Substitutions in a minibinder designed against a GNAT family protein

The starting design was a 63-residue minibinder that lay against its target, a GNAT family protein from Bacillota, through two helices. The first ran along the target's strands and an adjoining loop, while the second met its helices. All structures and binding effects were computed, not measured, and may be mistaken.

Target sequence: MEIKGDRLVLKKLKREDLEFIYEMKKNPLVYYYEADEEPSKEKICKKHNSNLSRMEEYPEEYLIFLIQANQEDTPIGQVFIQLNWEEMREWEIGYEVHPDYWGKGYATEAVMMLVKYTFEELNAHKIVGFCNANNEKSAKLMERIGMNRDGLLREGRLWHKEWCDEYVYSILEKEYFNKKKSILKED

Starting design: LKLNIDDIFELKRIIEDFQKKMDWFRENYDPDSEEGKEILRRIQERFMRRLKNFLEVVMDDEQ

In silico complex, binder last:
């Protein structure tokens, strides 16, 4: 299964994508806001394999995609959606893009493609996203796709020996479909 | 089993999410009803899957 957009395709993550995922995740610019230290290759490999097994066994609850440029088949990142709370139809979205592809709108486009799929095909009520409050790029991305900042988790973790806050963003199905209706009306 | 600080915060979130859902369940459902039994089963199963996935990543002696 693939999700196709104008410049990008989302392809289900595969075992052979590990070399790219490792190269991306070991990059300090990628892990800076998520971890204090470079993750080990072993941990990256175990996480990659765990994600693939989870998607294979429970595809109705977890999907993870490689982000590829349409024209070049070039891997540029990964994006996932996971069911957080079935009775509330609440899902969580996350993404990572290799720094070589930052500043081109790829992350925004990929996240929006998966948000669309999640509301339109997975019957989601709510999609949530989290980011380190110091991660201005991630916060701006969530705002650009129409998410609202639900709150701030005060001093929710240690990060580089400092207590740091975490933003919580969400978008509701009514907000997504109202925005979709407005766009179609202008077309 | 050695957990770094990031692992500890991930585990903490998994446990807190489960506690939140159990509090919500206890406030809204009868655990002996058929609907309550099914909702409780789903909450417990998803918690166990999240915990299993977490442990698969952090444990050195598993393949």
């Amino acid at each position: 299964m693939e999700i196709k957009g104008d410049r990008l395709v989302l392809k289900k993550l595969k075992r052979e994508d590990l070399e790219f995922i490792y190269e991306m995740k070991k990059n300090p610019l990628v892990y800076y806001y998520e971890a204090d230290e470079e993750p080990s290759k072993e941990k990256i490999c175990k996480k990659h394999n765990s994600n693939l097994s989870r998607m294979e066994e429970y595809p109705e609850e977890y999907l993870i995609f490689l982000i590829q440029a349409n024209q070049e088949d070039t891997p540029i990142g990964q994006v996932f959606i996971q069911l957080n709370w079935e009775e509330m139809r609440e899902w969580e979205i996350g993404y990572e893009v290799h720094p070589d592809y930052w500043g081109k709108g790829y992350a925004t486009e990929a996240v929006m493609m998966l948000v669309k799929y999640t509301f339109e095909e997975l019957n989601a009520h709510k999609i949530v996203g989290f980011c380190n409050a110091n991660n201005e790029k991630s916060a701006k991305l969530m705002e650009r796709i129409g998410m609202n900042r639900d709150g701030l988790l005060r001093e929710g973790r240690l990060w580089h020996k400092e207590w740091c806050d975490e933003y919580v963003y969400s978008i509701l199905e009514k907000e997504y479909f109202n925005k979709k209706k407005s766009i179609l009306k202008e077309d | 089993l050695k957990l770094n600080i990031d692992d500890i915060f991930e585990l903490k979130r998994i446990i807190e999410d489960f506690q939140k859902k159990m509090d919500w369940f206890r406030e809204n459902y009868d655990p002996d009803s058929e609907e309550g039994k099914e909702i409780l089963r789903r909450i417990q199963e998803r918690f166990m899957r999240r915990l299993k996935n977490f442990l698969e990543v952090v444990m050195d002696d598993e393949q």

The first mutant was Lys20→Leu/Arg46→Val. Binder Lys20 had rested against target Trp85, while Arg46 had touched target Leu83 and formed salt bridges with Glu61 and Glu86. The result was a large predicted loss. No reliable bound arrangement emerged, leaving the contribution of each substitution unclear.

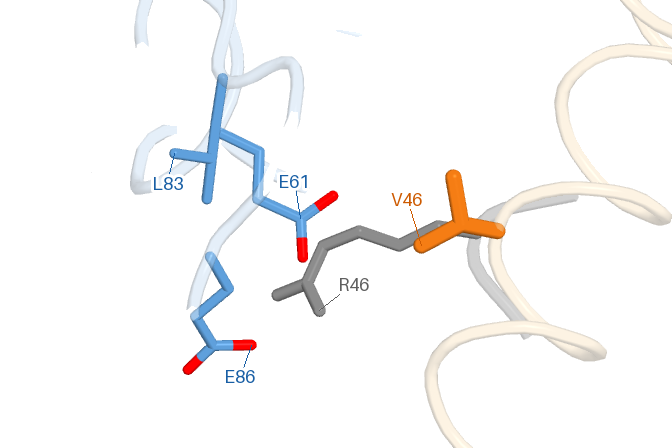
Arg46→Val near target Glu61, Leu83 and Glu86, with the old side chain gray, the new one orange and target residues blue. In every panel, a dashed line is a polar contact in that particular model; the text follows the consensus of the predictions, so the two can differ.

In Ile39→Met/Glu62→Arg, the original isoleucine had only grazed target Glu87, and the glutamate had no lasting partner. Predicted binding was essentially unchanged. The longer Met39 reached Glu87, apparently to little benefit, and Arg62 remained unengaged.

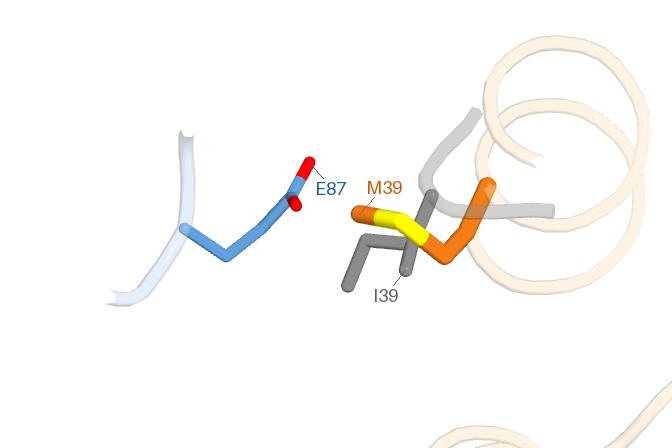
Ile39→Met beside target Glu87.

Asn4→Asp/Asn53→Tyr/Val57→Asp/Asp60→Gln came next. Val57 had lain against target Lys43 and Lys47, and the others had brushed the same target helix. The calculation showed no clear preference. Asp4 and Asp57 paired with target Lys43 and Lys47, respectively, and Tyr53 covered target Ser53, Arg54 and Tyr58. The cost of stripping water from the new polar groups may have offset these contacts.

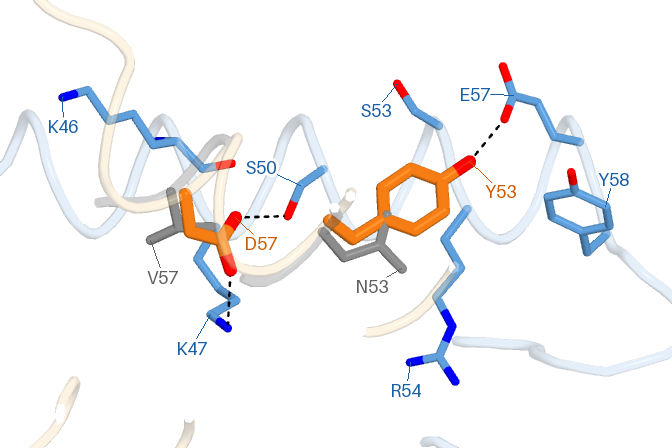
Val57→Asp and Asn53→Tyr with target Lys47, Ser50, Arg54, Glu57 and Tyr58.

Arg49→Val replaced a second-helix residue that touched target Tyr58 and formed a salt bridge with Glu61. This mutant was predicted to bind more weakly. Valine still met the tyrosine, so the missing charge pair was the likely cause.

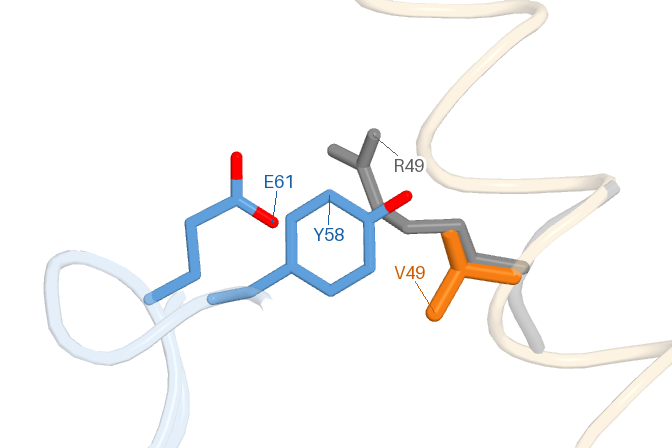
Arg49→Val with target Tyr58 and Glu61.

Arg13→Lys/Lys20→Leu/Glu56→Lys/Asp60→Ser altered a salt-bridge partner of target Glu166, a neighbor of target Trp85, and two residues skimming target Lys46. The predicted effect was negative. Lys13 kept the salt bridge and Leu20 stayed against the tryptophan, so the contacts offered no clear explanation.

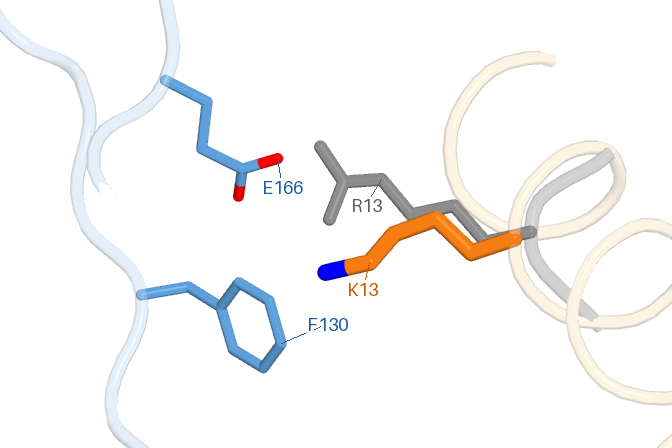
Arg13→Lys with target Phe130 and Glu166.

The next mutant was Glu10→Tyr/Lys21→Glu/Trp24→Glu/Arg42→Lys. Glu10 had grazed target Lys47, and Lys21 had hydrogen-bonded to the backbone of target Asn84. Trp24 had covered target Trp85, Glu87 and Met88, and Arg42 had paired with target Glu86 and Glu87. The combination was strongly disfavored by the calculation, which found no dependable binding position. Losing an aromatic ring and adding negative charge beside an acidic patch were plausible causes.

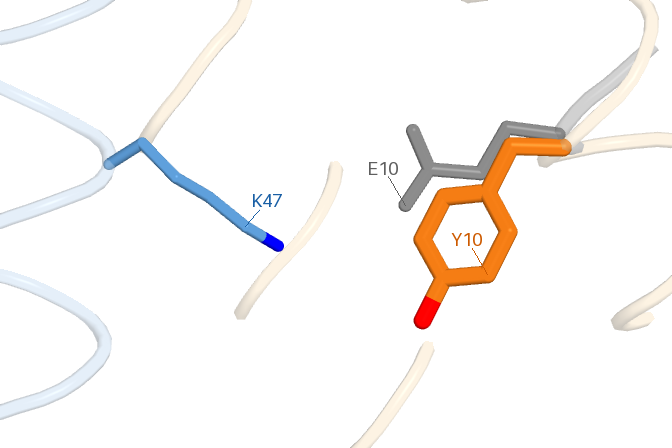
Glu10→Tyr near target Lys47, with the mutant laid onto the earlier design's pose.

Asp17→Asn changed a first-helix residue with no persistent target contact. It gave a predicted gain and became the working design. Asn17 only brushed target Asn84, too little to explain the result. Removing a negative charge near the target's acidic strands may have helped.

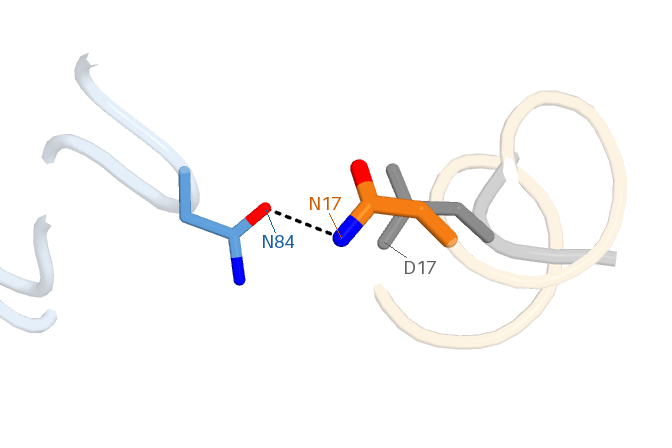
Asp17→Asn beside target Asn84.

In this working design, binder Glu10 formed a salt bridge with target Lys47, whereas Lys52 had no stable partner. Glu10→Asn/Lys52→Glu was expected to reduce affinity. Neither new residue engaged the target. The lost salt bridge was a reasonable suspect, although the charge reversal could also have contributed.

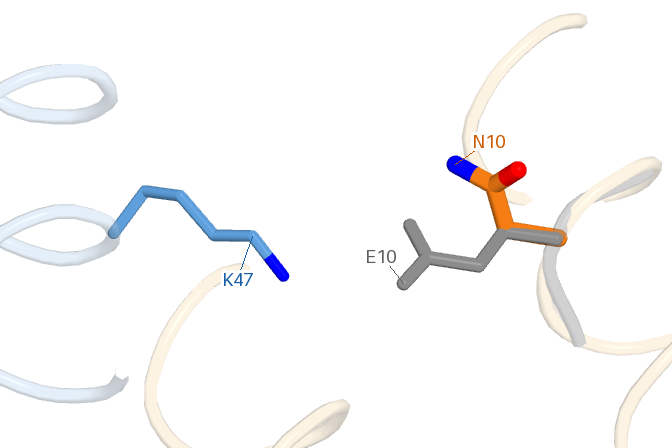
Glu10→Asn near target Lys47.

Arg42→Ser was applied to a binder residue then paired with target Glu86. A predicted loss followed. Serine scarcely reached Glu86 or Glu87, and binder Arg46 also stopped resting against Glu86. This acidic patch appeared to need a long, positive side chain at position 42.

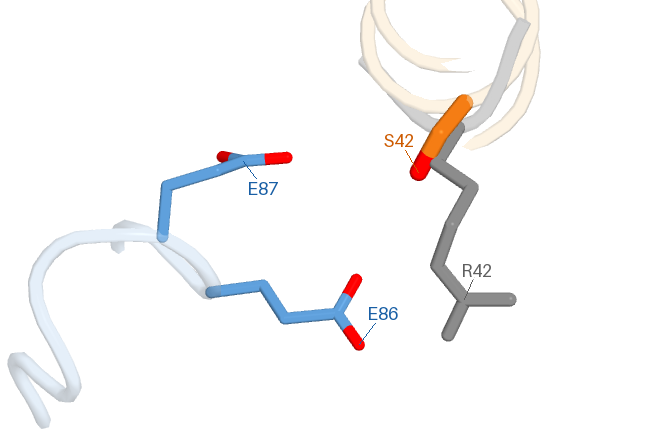
Arg42→Ser with target Glu86 and Glu87.

Lys21→Gln/Asn53→Phe involved both helices. Lys21 had contacted target Trp85 and the Asn84 backbone, and Asn53 had leaned on target Arg54. The mutant was predicted to bind more tightly and was carried forward. Gln21 preserved the lysine's contacts, while Phe53 spread across target Ser53, Arg54 and Tyr58. Binder Asn17 gained a hydrogen bond to the Asn84 backbone, and Lys52 paired with target Glu57. The ring probably buried more surface, but its effect was not isolated, and the earlier mutant containing Tyr53 had been neutral.

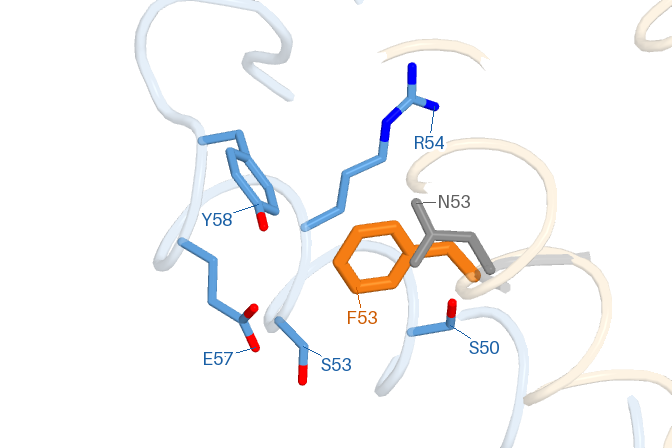
Asn53→Phe with target Ser50, Ser53, Arg54, Glu57 and Tyr58.

Asp6→Asn modified a residue that touched target Ala35 and paired with Arg157, but lay near the like-charged Asp36. The predicted effect was negligible. Asn6 hydrogen-bonded to Arg157 and the target Glu34 backbone, so relief of repulsion may have balanced the lost salt bridge.

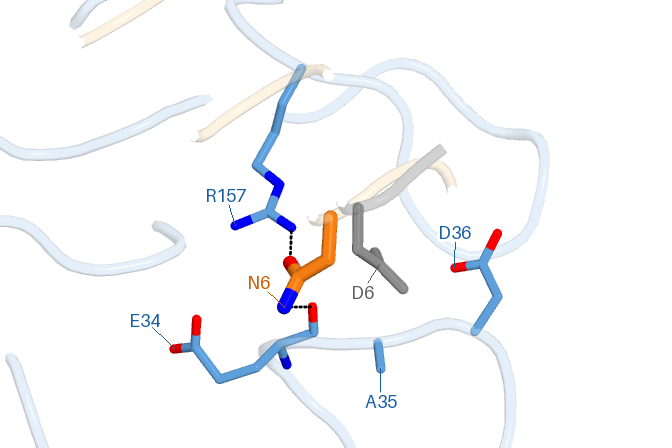
Asp6→Asn with target Glu34, Ala35, Asp36 and Arg157.

In the binder's tail, Asp61→Ser replaced a residue attracted to target Lys46 but close to the negative Glu42. Expected affinity stayed about the same. Serine merely grazed the lysine, and giving up both attraction and repulsion probably evened out.

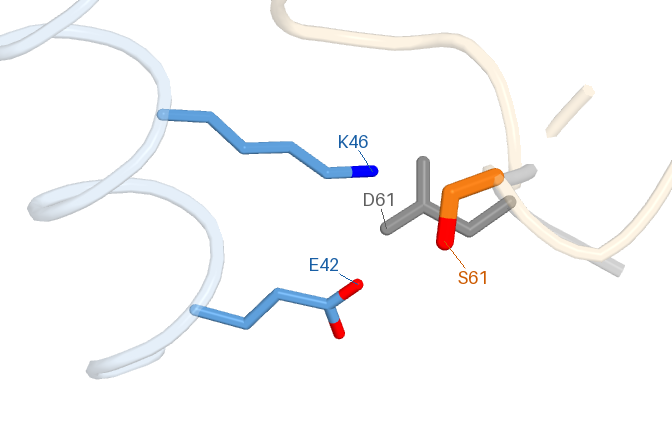
Asp61→Ser with target Glu42 and Lys46.

Ile5→Gln acted at the start of the first helix, where isoleucine made marginal contact with target Asp36. It was neither favored nor disfavored by the calculation. Gln5 settled against target Leu158 and binder Asp6 traded one acidic neighbor for another, suggesting a tolerant edge of the interface.

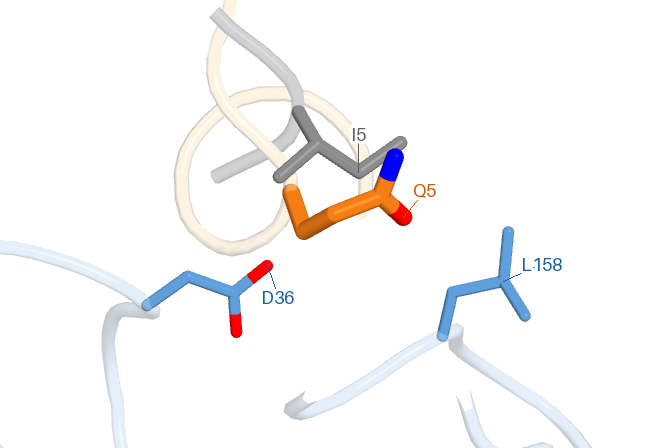
Ile5→Gln with target Asp36 and Leu158.

Asn4→Ala/Glu16→Gln/Lys20→Arg/Arg46→Ser followed. Asn4 had skimmed target Lys43, Glu16 had been unengaged, Lys20 had lain against target Trp85, and Arg46 had paired with target Glu86. The set was expected to enhance affinity and became the working design. Arg20 kept the tryptophan contact and added a salt bridge to target Glu90, while binder Arg13 paired with target Glu166. These contacts may have outweighed the withdrawal of Ser46 from the interface, though no substitution could be credited alone.

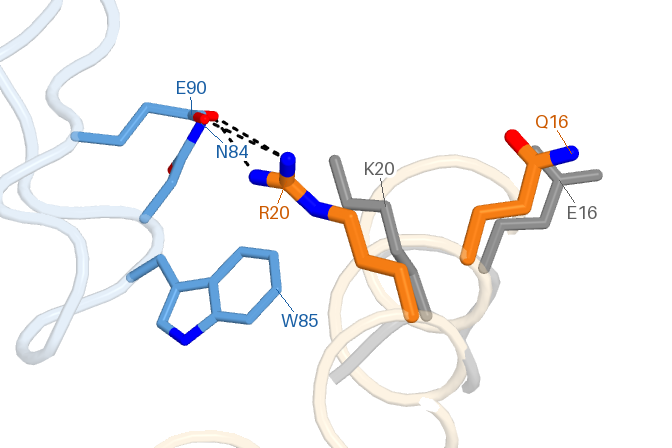
Lys20→Arg and Glu16→Gln with target Asn84, Trp85 and Glu90.

Arg42→Glu reversed the charge of a residue now paired with target Glu86 and Glu87. The calculation disfavored it. The new carboxylate sat close to both glutamates, presumably turning attraction into repulsion.

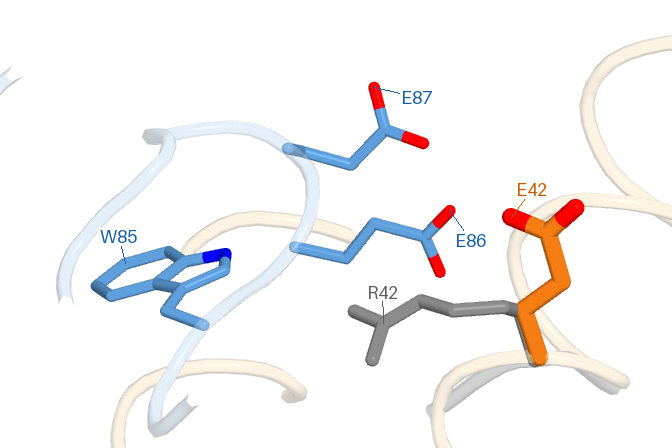
Arg42→Glu with target Trp85, Glu86 and Glu87.

In Phe9→Leu/Arg49→Met/Glu56→Asp/Asp61→Asn, Phe9 had rested on target Arg157, and Arg49 had engaged target Tyr58 and Glu61. Of the acidic residues, Glu56 had brushed target Lys46 and Asp61 had paired with it. Weaker binding was predicted. Leu9 and Met49 retained the nonpolar contacts, but the salt bridges from positions 49 and 61 disappeared, as did those from binder Arg13 to target Glu92 and Lys52 to target Glu57. As with valine, an uncharged residue at position 49 probably contributed.

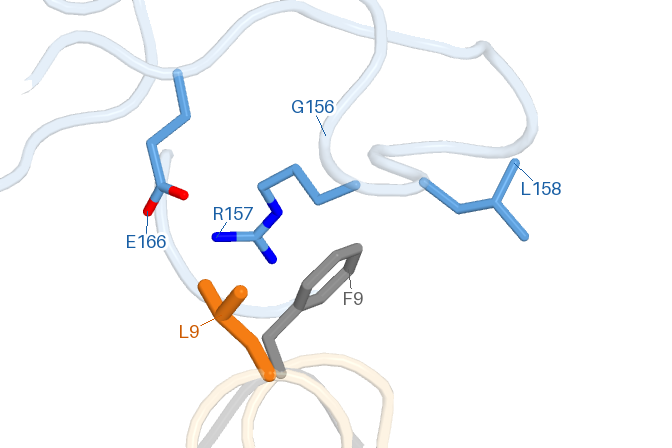
Phe9→Leu with target Gly156, Arg157, Leu158 and Glu166.

Lys12→Arg/Asn17→Leu/Arg50→Lys/Phe53→Ser changed a residue hydrogen-bonded to the target Gly156 backbone, two bonded to target Asn84, and the ring covering target Ser53, Arg54 and Tyr58. The predicted effect was strongly negative. Arg12 kept its bond, but positions 17 and 50 lost theirs to Asn84, as did binder Gln21, and Ser53 left the ring's patch uncovered. These losses likely acted together.

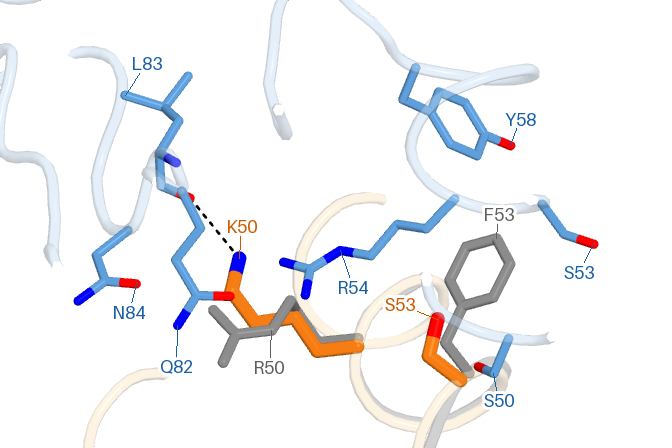
Phe53→Ser and Arg50→Lys with target Arg54, Tyr58, Leu83 and Asn84.

Arg13→Tyr/Arg42→Phe placed rings at two charged positions. Arg13 had touched target Phe130 and paired with Glu92 and Glu166, while Arg42 had paired with target Glu86 and Glu87. The mutant showed a large predicted loss. Tyr13 hydrogen-bonded to target Asn84 and Glu92, and Phe42 lay against Glu86, but neutral rings apparently could not replace the salt bridges.

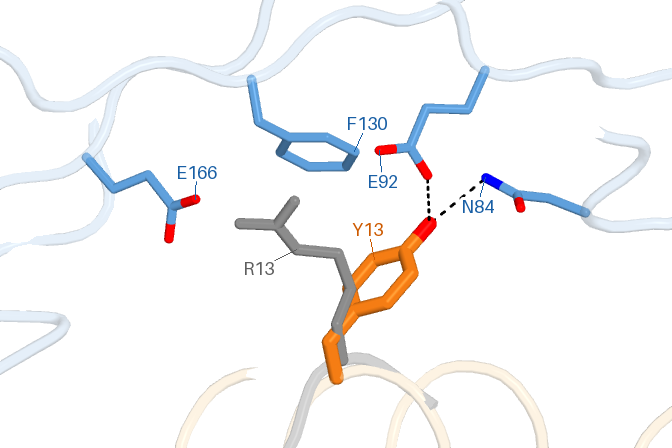
Arg13→Tyr with target Asn84, Glu92, Phe130 and Glu166.

The best design overall combined Asp17→Asn, Lys21→Gln/Asn53→Phe and Asn4→Ala/Glu16→Gln/Lys20→Arg/Arg46→Ser. It was predicted to bind far more tightly than the starting design, with a confidently modelled interface.

Final design: LKLAIDDIFELKRIIQNFQRQMDWFRENYDPDSEEGKEILRRIQESFMRRLKFFLEVVMDDEQ

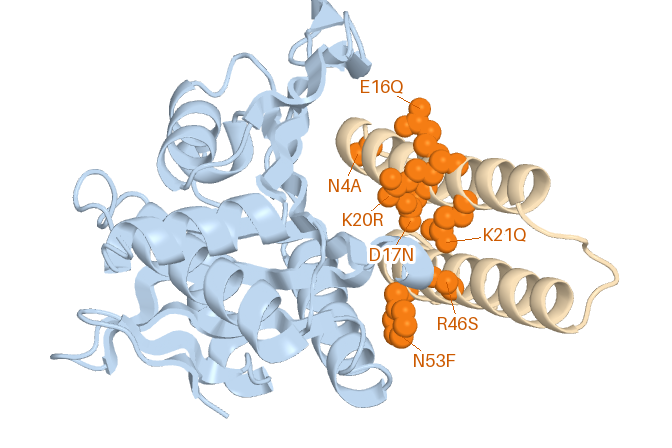
The final complex, with the target pale blue, the binder pale orange and side chains that differ from the start as orange spheres.

Overall, the predictions favored long, positive side chains facing the target's glutamates. The clearest cases, tested singly, were binder Arg42 against target Glu86 and Glu87, and Arg49 against target Glu61. Combined substitutions also supported Arg13 at target Glu92 and Glu166, Arg20 at target Glu90, and an acidic residue at position 10 opposite target Lys47.

The calculations further favored a neutral amide at position 17 beside target Asn84, and the best design had another at position 21. Aromatic rings appeared to suit the broader surfaces, with binder Trp24 over target Trp85 and Met88, and Phe53 over target Arg54 and Tyr58, although neither was tested alone. Binder positions 5, 6 and 61 tolerated polar replacements, and position 46 did not require arginine. The changes to avoid, by these predictions, were removing the positive charge at 42 or 49, placing acidic residues near the target's glutamates, and giving up the rings at 24 and 53.